An aspartate on a helix of AmpR, a bacterial transcriptional activator, marked the centre of this binding site, a negative charge flanked by leucine, isoleucine and tyrosine side chains. The binder was an antibody Fv. Every structure described here, and every gain, loss or tie, was computed rather than measured.

Target sequence: MSKRLPPLNALRVFDAAARHLSFTRAAEELFVTQAAVSHQIKSLEDFLGLKLFRRRNRSLLLTEEGQSYFLDIKEIFFAINRRDA

Starting design: VH: QVQLQESGPGLVKPSETLSLTCTVSGGNIFVNKRSWIRQPPGKGLEWIGYILVGLGEVYNPSLKSRVTISVDTAKNQFSLNLNSVTAADTAVYYCARINSLILGPRRTAKIVDVWGQGTPVTVSS VL: DIVMTQSPLSLPVTPGEPASMSCRSSQSVVNSDGNTFLDWYLQKPGQSPQLLIYLVSIRFSGVSDRFSGSGSGTNFTLKISRVEAEDVGVYYCMQLFQTPYTFGPGTKVDIK

The predicted pose of the binder on its target:
Amino acid sequence: MSKRLPPLNALRVFDAAARHLSFTRAAEELFVTQAAVSHQIKSLEDFLGLKLFRRRNRSLLLTEEGQSYFLDIKEIFFAINRRDA
Amino acid sequence: QVQLQESGPGLVKPSETLSLTCTVSGGNIFVNKRSWIRQPPGKGLEWIGYILVGLGEVYNPSLKSRVTISVDTAKNQFSLNLNSVTAADTAVYYCARINSLILGPRRTAKIVDVWGQGTPVTVSS
Amino acid sequence: DIVMTQSPLSLPVTPGEPASMSCRSSQSVVNSDGNTFLDWYLQKPGQSPQLLIYLVSIRFSGVSDRFSGSGSGTNFTLKISRVEAEDVGVYYCMQLFQTPYTFGPGTKVDIK
């Protein structure tokens, strides 16, 4: 059991939530409930020990850490695939 | 204020493993790419690789067969191991943070905004 | 790999005068959104490198407005409007568009 890896489902949920800046729209894209999205995001945040999202005037926003994590996830997957080619 | 400090032996014998540790203070190592960069004497800078904790590592292909970057989350540290060293591996070794920024719609940046002090390593018989 | 080159490799300067140096990338360092991942770093004698400019032309926090960056395509320029003694060191360009991230060989700036 790898306790050092984030849950893969939570990363996919995070990607959708970050793109939409809406747990409801992420849930619609992923064909799950908003409650399931919220639980996956909380699980990821608990694993990391930090917040990835915050609220401002009812809008959902990424924190500074959330922005960096979102950008870095995309790049690391491209870098791994390119090096394997 | 995030600060990075390298530690490790300054002298390594040829064919042995170079092992260095970077201690991170004032920040959470789970976020941002944690990187090693080196500089041979009188020469330029060479990027070694980075780790994104929990997701993976990316290495310079020139070193990929010999290099490992790892993390100890309990100590808030990340480390460099470079196997089978030769005189060509003599350099000052820096740990660094590569920070990714959103500046606006479709406007992003990547910067190496925090550098350690650097630690000289000599590979010599 | 993206090869970065710089010229001149050695740049003697007179205090109070302008200085200019160039950097070239072997291929584009622009992503699909139009972001040009080209940075400039200064390594003063006996120190770690420090960020001066990112995205070609954006000065990092605390960097003097005597420094300016410009460029397009694969050609980039760093200018110092009035050189001061504290500007002595080696200036590196770096691309962060794709791994391996690569630096130019540096331009060493010295007084006289």
């Amino acid at each position: 059991m790898s306790k050092r890896l984030p849950p893969l489902n939570a990363l996919r949920v995070f990607d959708a939530a970050a793109r939409h800046l809406s747990f409801t729209r992420a849930a619609e894209e992923l064909f799950v409930t908003q409650a399931a999205v919220s639980h996956q995001i909380k699980s990821l945040e608990d694993f990391l020990g930090l917040k990835l999202f915050r609220r401002r005037n009812r809008s959902l926003l990424l924190t500074e850490e959330g922005q960096s994590y979102f950008l870095d996830i995309k790049e690391i997957f491209f870098a791994i695939n390119r090096r394997d080619a | 204020q995030v600060q990075l400090q390298e530690s490790g032996p300054g002298l390594v014998k040829p064919s042995e493993t170079l092992s260095l540790t970077c201690t991170v203070s004032g920040g959470n190592i789970f976020v941002n790419k944690r990187s090693w960069i080196r500089q041979p004497p009188g020469k330029g800078l060479e990027w070694i690789g980075y780790i994104l904790v929990g997701l993976g590592e990316v290495y310079n292909p020139s070193l990929k067969s010999r290099v490992t970057i790892s993390v100890d989350t309990a100590k808030n540290q990340f480390s460099l191991n470079l196997n089978s060293v030769t005189a060509a591996d003599t350099a000052v070794y820096y740990c660094a943070r590569i920070n990714s920024l959103i500046l606006g719609p479709r406007r992003t940046a990547k910067i190496v905004d925090v550098w350690g002090q650097g630690t000289p390593v000599t590979v010599s018989s | 790999d993206i090869v970065m080159t710089q010229s001149p490799l050695s740049l003697p300067v007179t205090p109070g005068e302008p200085a200019s140096m160039s950097c070239r990338s072997s291929q584009s360092v622009v992503n699909s959104d139009g972001n040009t991942f080209l940075d400039w770093y200064l390594q003063k004698p006996g120190q770690s490198p420090q960020l001066l400019i990112y995205l070609v032309s954006i000065r990092f926090s605390g960097v003097s407005d005597r420094f300016s960056g410009s460029g397009s395509g694969t050609n980039f320029t760093l200018k110092i409007s009035r050189v001061e003694a504290e500007d002595v060191g080696v200036y590196y360009c770096m691309q962060l568009f794709q791994t391996p991230y690569t630096f130019g060989p540096g331009t060493k700036v010295d007084i006289k």

Binder residues carry the prefix H: or L: for the heavy or light chain and are numbered sequentially along each; residues without a prefix belong to the target. In the starting model, H:Lys33 and H:Ser100 met the central aspartate, Asp72. CDR-H1 lay against Phe47, Leu48 and Leu50, CDR-H2 reached Pro6, Tyr69, Ile73 and Ile76, and CDR-H3 covered Leu71. Each mutant was compared with the reference, the best design up to that point.

## Mutant 1: H:N28Y

Predicted affinity for the target fell sharply after H:N28Y. In CDR-H1, H:Asn28 had donated a hydrogen bond to the backbone of Leu48 and rested against Leu50. The tyrosine mutant could not be placed on the target with confidence, so its contacts are unknown. Plausibly, the long aromatic side chain could not reproduce a close polar contact with the main chain.

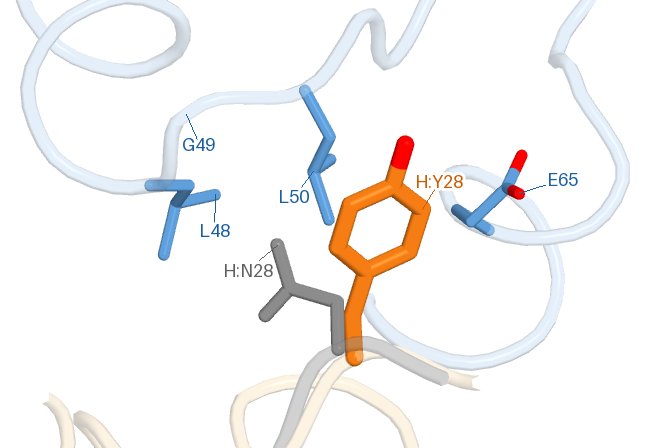
H:N28Y laid onto the earlier design's pose near Leu48, Gly49, Leu50 and Glu65, with the old side chain gray, the new one orange and target residues blue. The close-ups each come from a single predicted structure, whose polar contacts are dashed; a bond that most other predictions lack is treated as absent in the text.

## Mutant 2: L:T99E

When L:T99E was modeled, the complex was essentially unaffected. L:Thr99, in CDR-L3, had only grazed Ala79 and Arg82. Glutamate formed a salt bridge with Arg82 but also came close to the like charge of Glu75, and H:Lys33 lost its salt bridge to Asp72. These effects may have cancelled, and the starting design remained the reference.

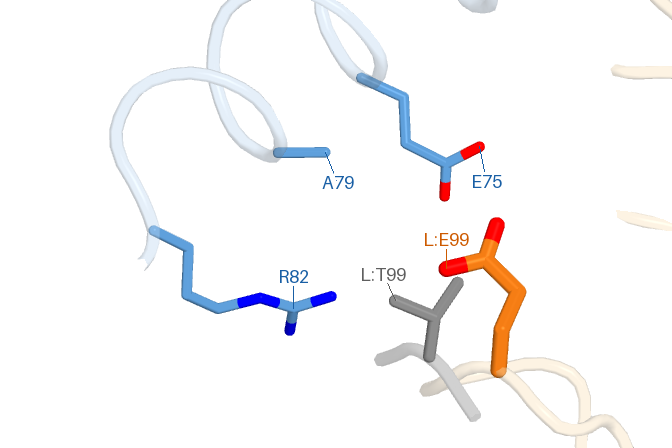
L:T99E beside Glu75, Ala79 and Arg82.

## Mutant 3: H:T108S

H:T108S had no appreciable effect on predicted binding. Serine lay against Leu71 as threonine had, although H:Lys110 no longer packed against Glu75. The methyl group of this CDR-H3 threonine appeared dispensable, but removing it offered no advantage.

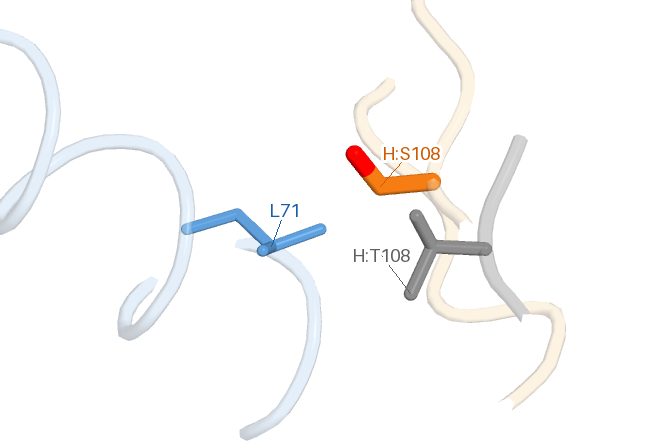
H:T108S next to Leu71.

## Mutant 4: H:E57L

Under H:E57L, the computed interface became stronger. H:Glu57, in CDR-H2, had brushed Ile76 and Ile80, whereas leucine made no persistent contact with the target. The H:Lys33 salt bridge to Asp72 was lost, as was the packing of H:Leu52 on Ile76 and H:Lys110 on Glu75. The contacts therefore did not explain the gain. One possibility is that a carboxylate was unwelcome near hydrophobic residues on an acidic face. This mutant became the reference.

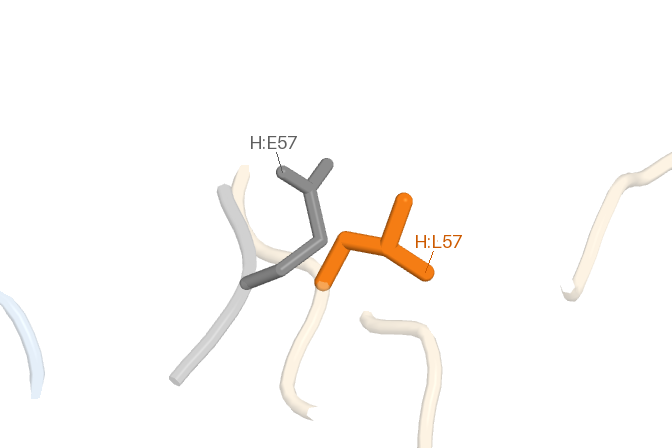
H:E57L, with no target residue close enough to be drawn.

## Mutant 5: H:V31G

The predicted effect of H:V31G was strongly unfavorable for binding. H:Val31 had fitted against Leu50 and Glu65. Glycine gave up this packing and made a backbone hydrogen bond to Tyr69, and the antibody shifted on the target. Contacts appeared elsewhere, including the H:Lys33 salt bridge to Asp72, but H:Asn28 let go of Leu48 and Leu50, and H:Phe30 left Phe47. The valine probably seated its whole stretch of CDR-H1, a role that a flexible residue without a side chain could not fill.

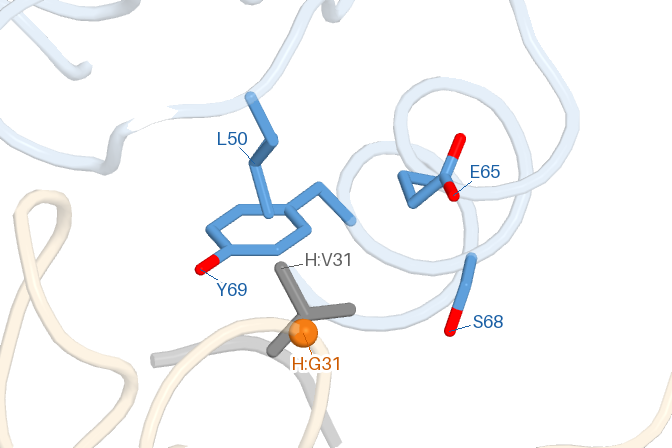
H:V31G among Leu50, Glu65, Ser68 and Tyr69.

## Mutant 6: H:L55F/H:I102Y

Computed affinity after H:L55F/H:I102Y was about the same as that of the reference. In CDR-H2, H:Leu55 had touched Pro6 and Tyr69; phenylalanine kept Tyr69 and exchanged Pro6 for Leu11, Ile73 and Ile76. In CDR-H3, tyrosine retained the contact of H:Ile102 with Gln67 but not with Leu71. A gain in one loop may have offset a loss in the other, though neither substitution was tested alone. The pair was not kept.

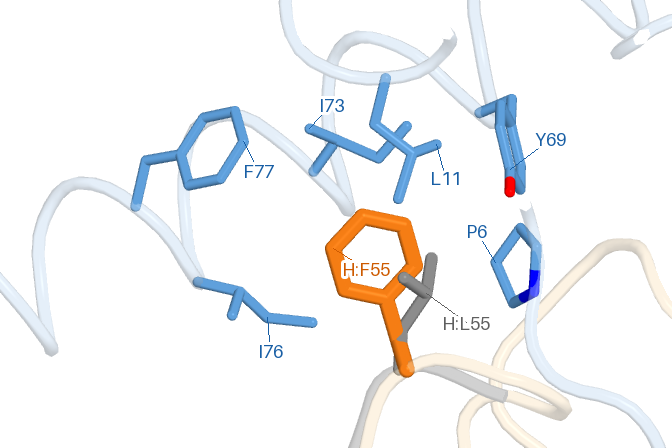
H:L55F among Pro6, Leu11, Tyr69, Ile73, Ile76 and Phe77.

## Mutant 7: H:L52R/H:I102L

When H:L52R/H:I102L was modeled, the complex was destabilized. H:Leu52, in CDR-H2, had lain against Asp72. Arginine formed a salt bridge with it, hydrogen-bonded to Ser68 and also packed against Tyr69 and Ile76, while H:Leu102 preserved the contacts with Gln67 and Leu71. However, the pose moved: H:Asn28 lost its hydrogen bond to Leu48, H:Phe30 left Phe47, and H:Leu55 slid from Pro6 toward Asp72 and Ile76. Accommodating arginine may have cost more than its charge repaid, but the two substitutions could not be judged separately.

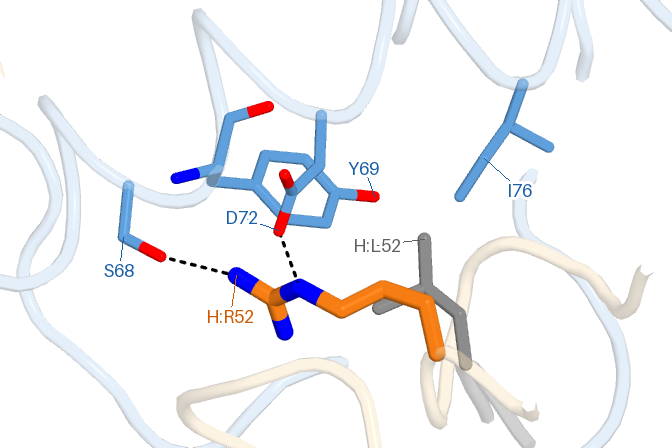
H:L52R with Ser68, Tyr69, Asp72 and Ile76.

## Mutant 8: H:F30L

H:F30L left predicted binding roughly unchanged. The ring of H:Phe30 had spanned Phe47 and Leu48, whereas leucine reached only Leu48. A fairly large aliphatic side chain seemed adequate here, although the reference retained phenylalanine.

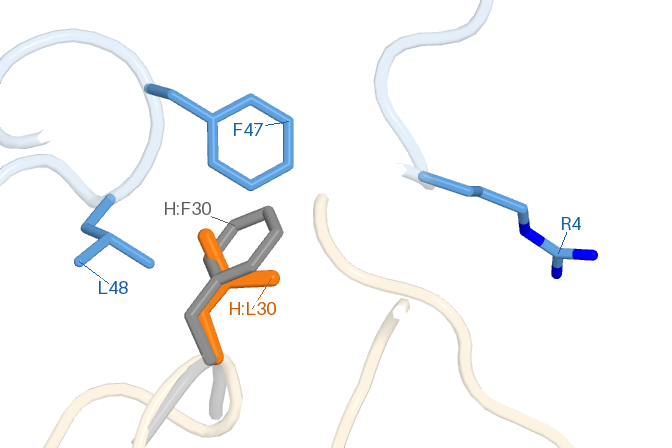
H:F30L near Arg4, Phe47 and Leu48.

## Mutant 9: H:L55I/H:G56I

Under H:L55I/H:G56I, the interface was predicted to become stronger. H:Ile55 kept Pro6 and traded Tyr69 for Ile73 and Ile76. H:Gly56 had made no lasting contact, but the isoleucine replacing it also settled on Ile76. In addition, H:Leu52 regained Ile76 and H:Lys110 again packed against Glu75. Fuller burial of the hydrophobic patch around Ile76 was a likely reason for the gain, which belonged to the pair. Both substitutions joined H:E57L in the reference.

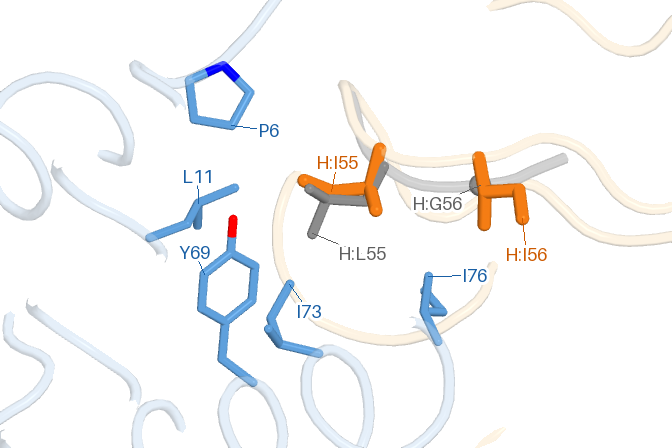
H:L55I/H:G56I against Pro6, Leu11, Tyr69, Ile73 and Ile76.

## Mutant 10: H:I56V

The computed effect of H:I56V was neutral for binding. Valine still covered Ile76; elsewhere, H:Phe30 picked up Lys3 and H:Lys110 lost its packing against Glu75. Either branched side chain apparently sufficed at this position, and isoleucine stayed in the reference.

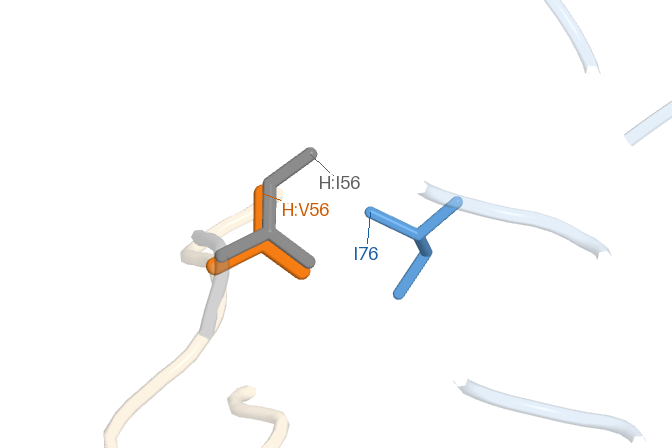
H:I56V beside Ile76.

## Mutant 11: L:T99W

Predicted affinity was reduced after L:T99W. L:Thr99 had no stable contact in this reference. Tryptophan reached Ile76, and H:Lys33 recovered its salt bridge to Asp72, but H:Leu52 lost its hold on Ile76. The indole may have crowded a patch already served by CDR-H2, a problem that the smaller glutamate had not shown.

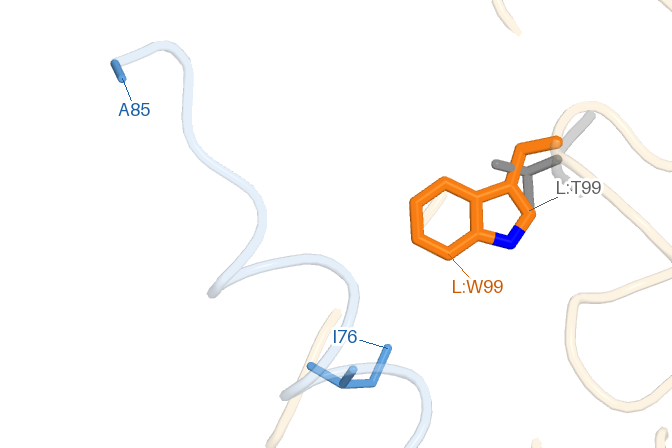
L:T99W near Ile76 and Ala85.

## Mutant 12: H:F30V

When H:F30V was modeled, the complex became less stable. Valine touched Leu48 but not Phe47, and H:Asn32 gained a hydrogen bond to Ser68. Since leucine had also given up Phe47 without penalty, that loss alone did not account for the result. The shorter, β-branched valine may have covered Leu48 less well or suited the loop conformation poorly.

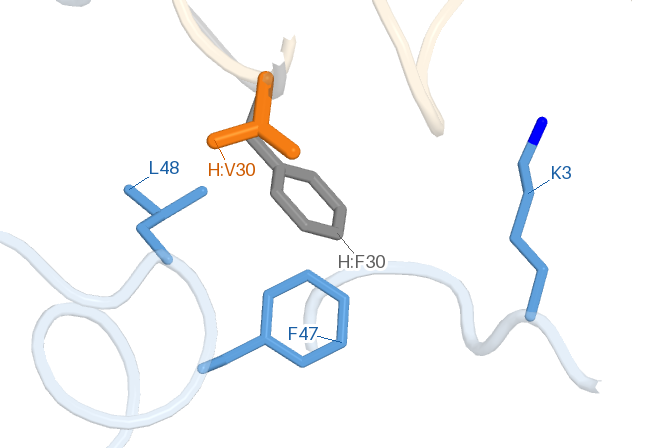
H:F30V near Lys3, Phe47 and Leu48.

## Mutant 13: H:N32R

H:N32R improved predicted binding. In the reference, H:Asn32 of CDR-H1 only skimmed Ser68 and Asp72. Arginine was also loosely engaged, lying near these residues and Glu64 and Glu65 without a salt bridge of its own. Around it, H:Val31 gained Tyr69, H:Lys33 re-formed its bridge to Asp72 and H:Ser100 packed against Ser68, while H:Leu52 withdrew from Asp72 and Ile76. A positive charge near this acidic cluster may have helped through longer-range attraction. The substitution was carried into the reference.

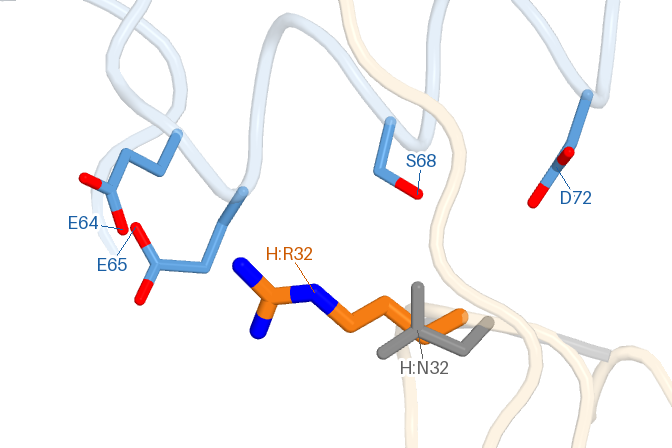
H:N32R facing Glu64, Glu65, Ser68 and Asp72.

## Mutant 14: H:G54K

Under H:G54K, the modeled interface became much weaker. H:Gly54, in CDR-H2, had made glancing contact with Leu5 and Pro6. Lysine extended to Phe47, and H:Ser100 lost both its backbone hydrogen bond and its packing with Ser68. The new charge lay in largely nonpolar surroundings, and the loop may also have needed the backbone freedom of glycine.

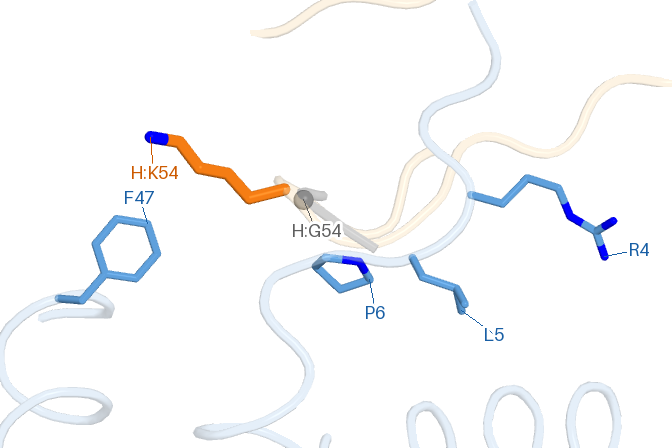
H:G54K near Arg4, Leu5, Pro6 and Phe47.

## Mutant 15: H:S100N

The predicted effect of H:S100N was close to neutral. H:Ser100, in CDR-H3, had hydrogen-bonded to Asp72 and, through its backbone, to Ser68, while packing against Ser68 and Leu71. Asparagine preserved these interactions and added hydrogen bonds to the side chain and backbone of Ser68, and H:Leu52 returned to Asp72. The added bonds may merely have replaced bonds to water. Serine was retained.

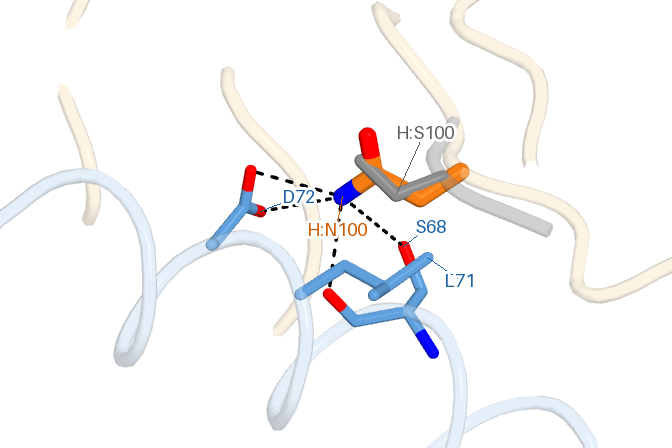
H:S100N with Ser68, Leu71 and Asp72.

## What the target favored

The best design overall was mutant 13, carrying H:N32R/H:L55I/H:G56I/H:E57L. It was predicted to bind far better than the starting design, and its interface was modeled with confidence.

Final design: VH: QVQLQESGPGLVKPSETLSLTCTVSGGNIFVRKRSWIRQPPGKGLEWIGYILVGIILVYNPSLKSRVTISVDTAKNQFSLNLNSVTAADTAVYYCARINSLILGPRRTAKIVDVWGQGTPVTVSS VL: DIVMTQSPLSLPVTPGEPASMSCRSSQSVVNSDGNTFLDWYLQKPGQSPQLLIYLVSIRFSGVSDRFSGSGSGTNFTLKISRVEAEDVGVYYCMQLFQTPYTFGPGTKVDIK

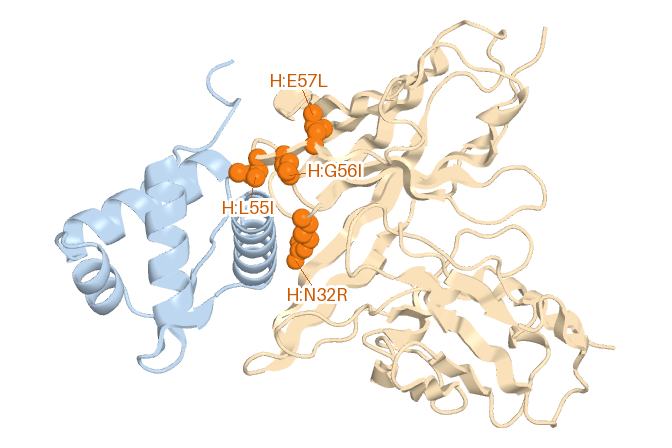
The whole final complex, with the target pale blue, the binder pale orange and the side chains that differ from the start as orange spheres.

The predictions favored a binder that held the hydrophobic patches on either side of the acidic centre. On one side, CDR-H1 was best served by H:Asn28 bonded to the Leu48 backbone, phenylalanine or leucine at H:30, and H:Val31 against Leu50, Glu65 and Tyr69. On the other, CDR-H2 did well with isoleucine at H:55 together with isoleucine or valine at H:56, covering Pro6, Ile73 and Ile76, and with leucine in place of glutamate at H:57.

Between the patches, the models favored positive charge: H:Lys33 paired with Asp72 and Glu75, H:Lys110 paired with Glu75, and arginine at H:32 lay near the acidic residues. A small polar side chain at H:100, serine or asparagine, suited Ser68 and Asp72, while H:Ile102 and threonine or serine at H:108 covered Leu71.

The predictions argued against tyrosine at H:28, valine at H:30, glycine at H:31, lysine at H:54, tryptophan at L:99, and H:L52R combined with H:I102L. New salt bridges or hydrogen bonds did not compensate in the mutants where CDR-H1 lost its seat on Phe47 and Leu48.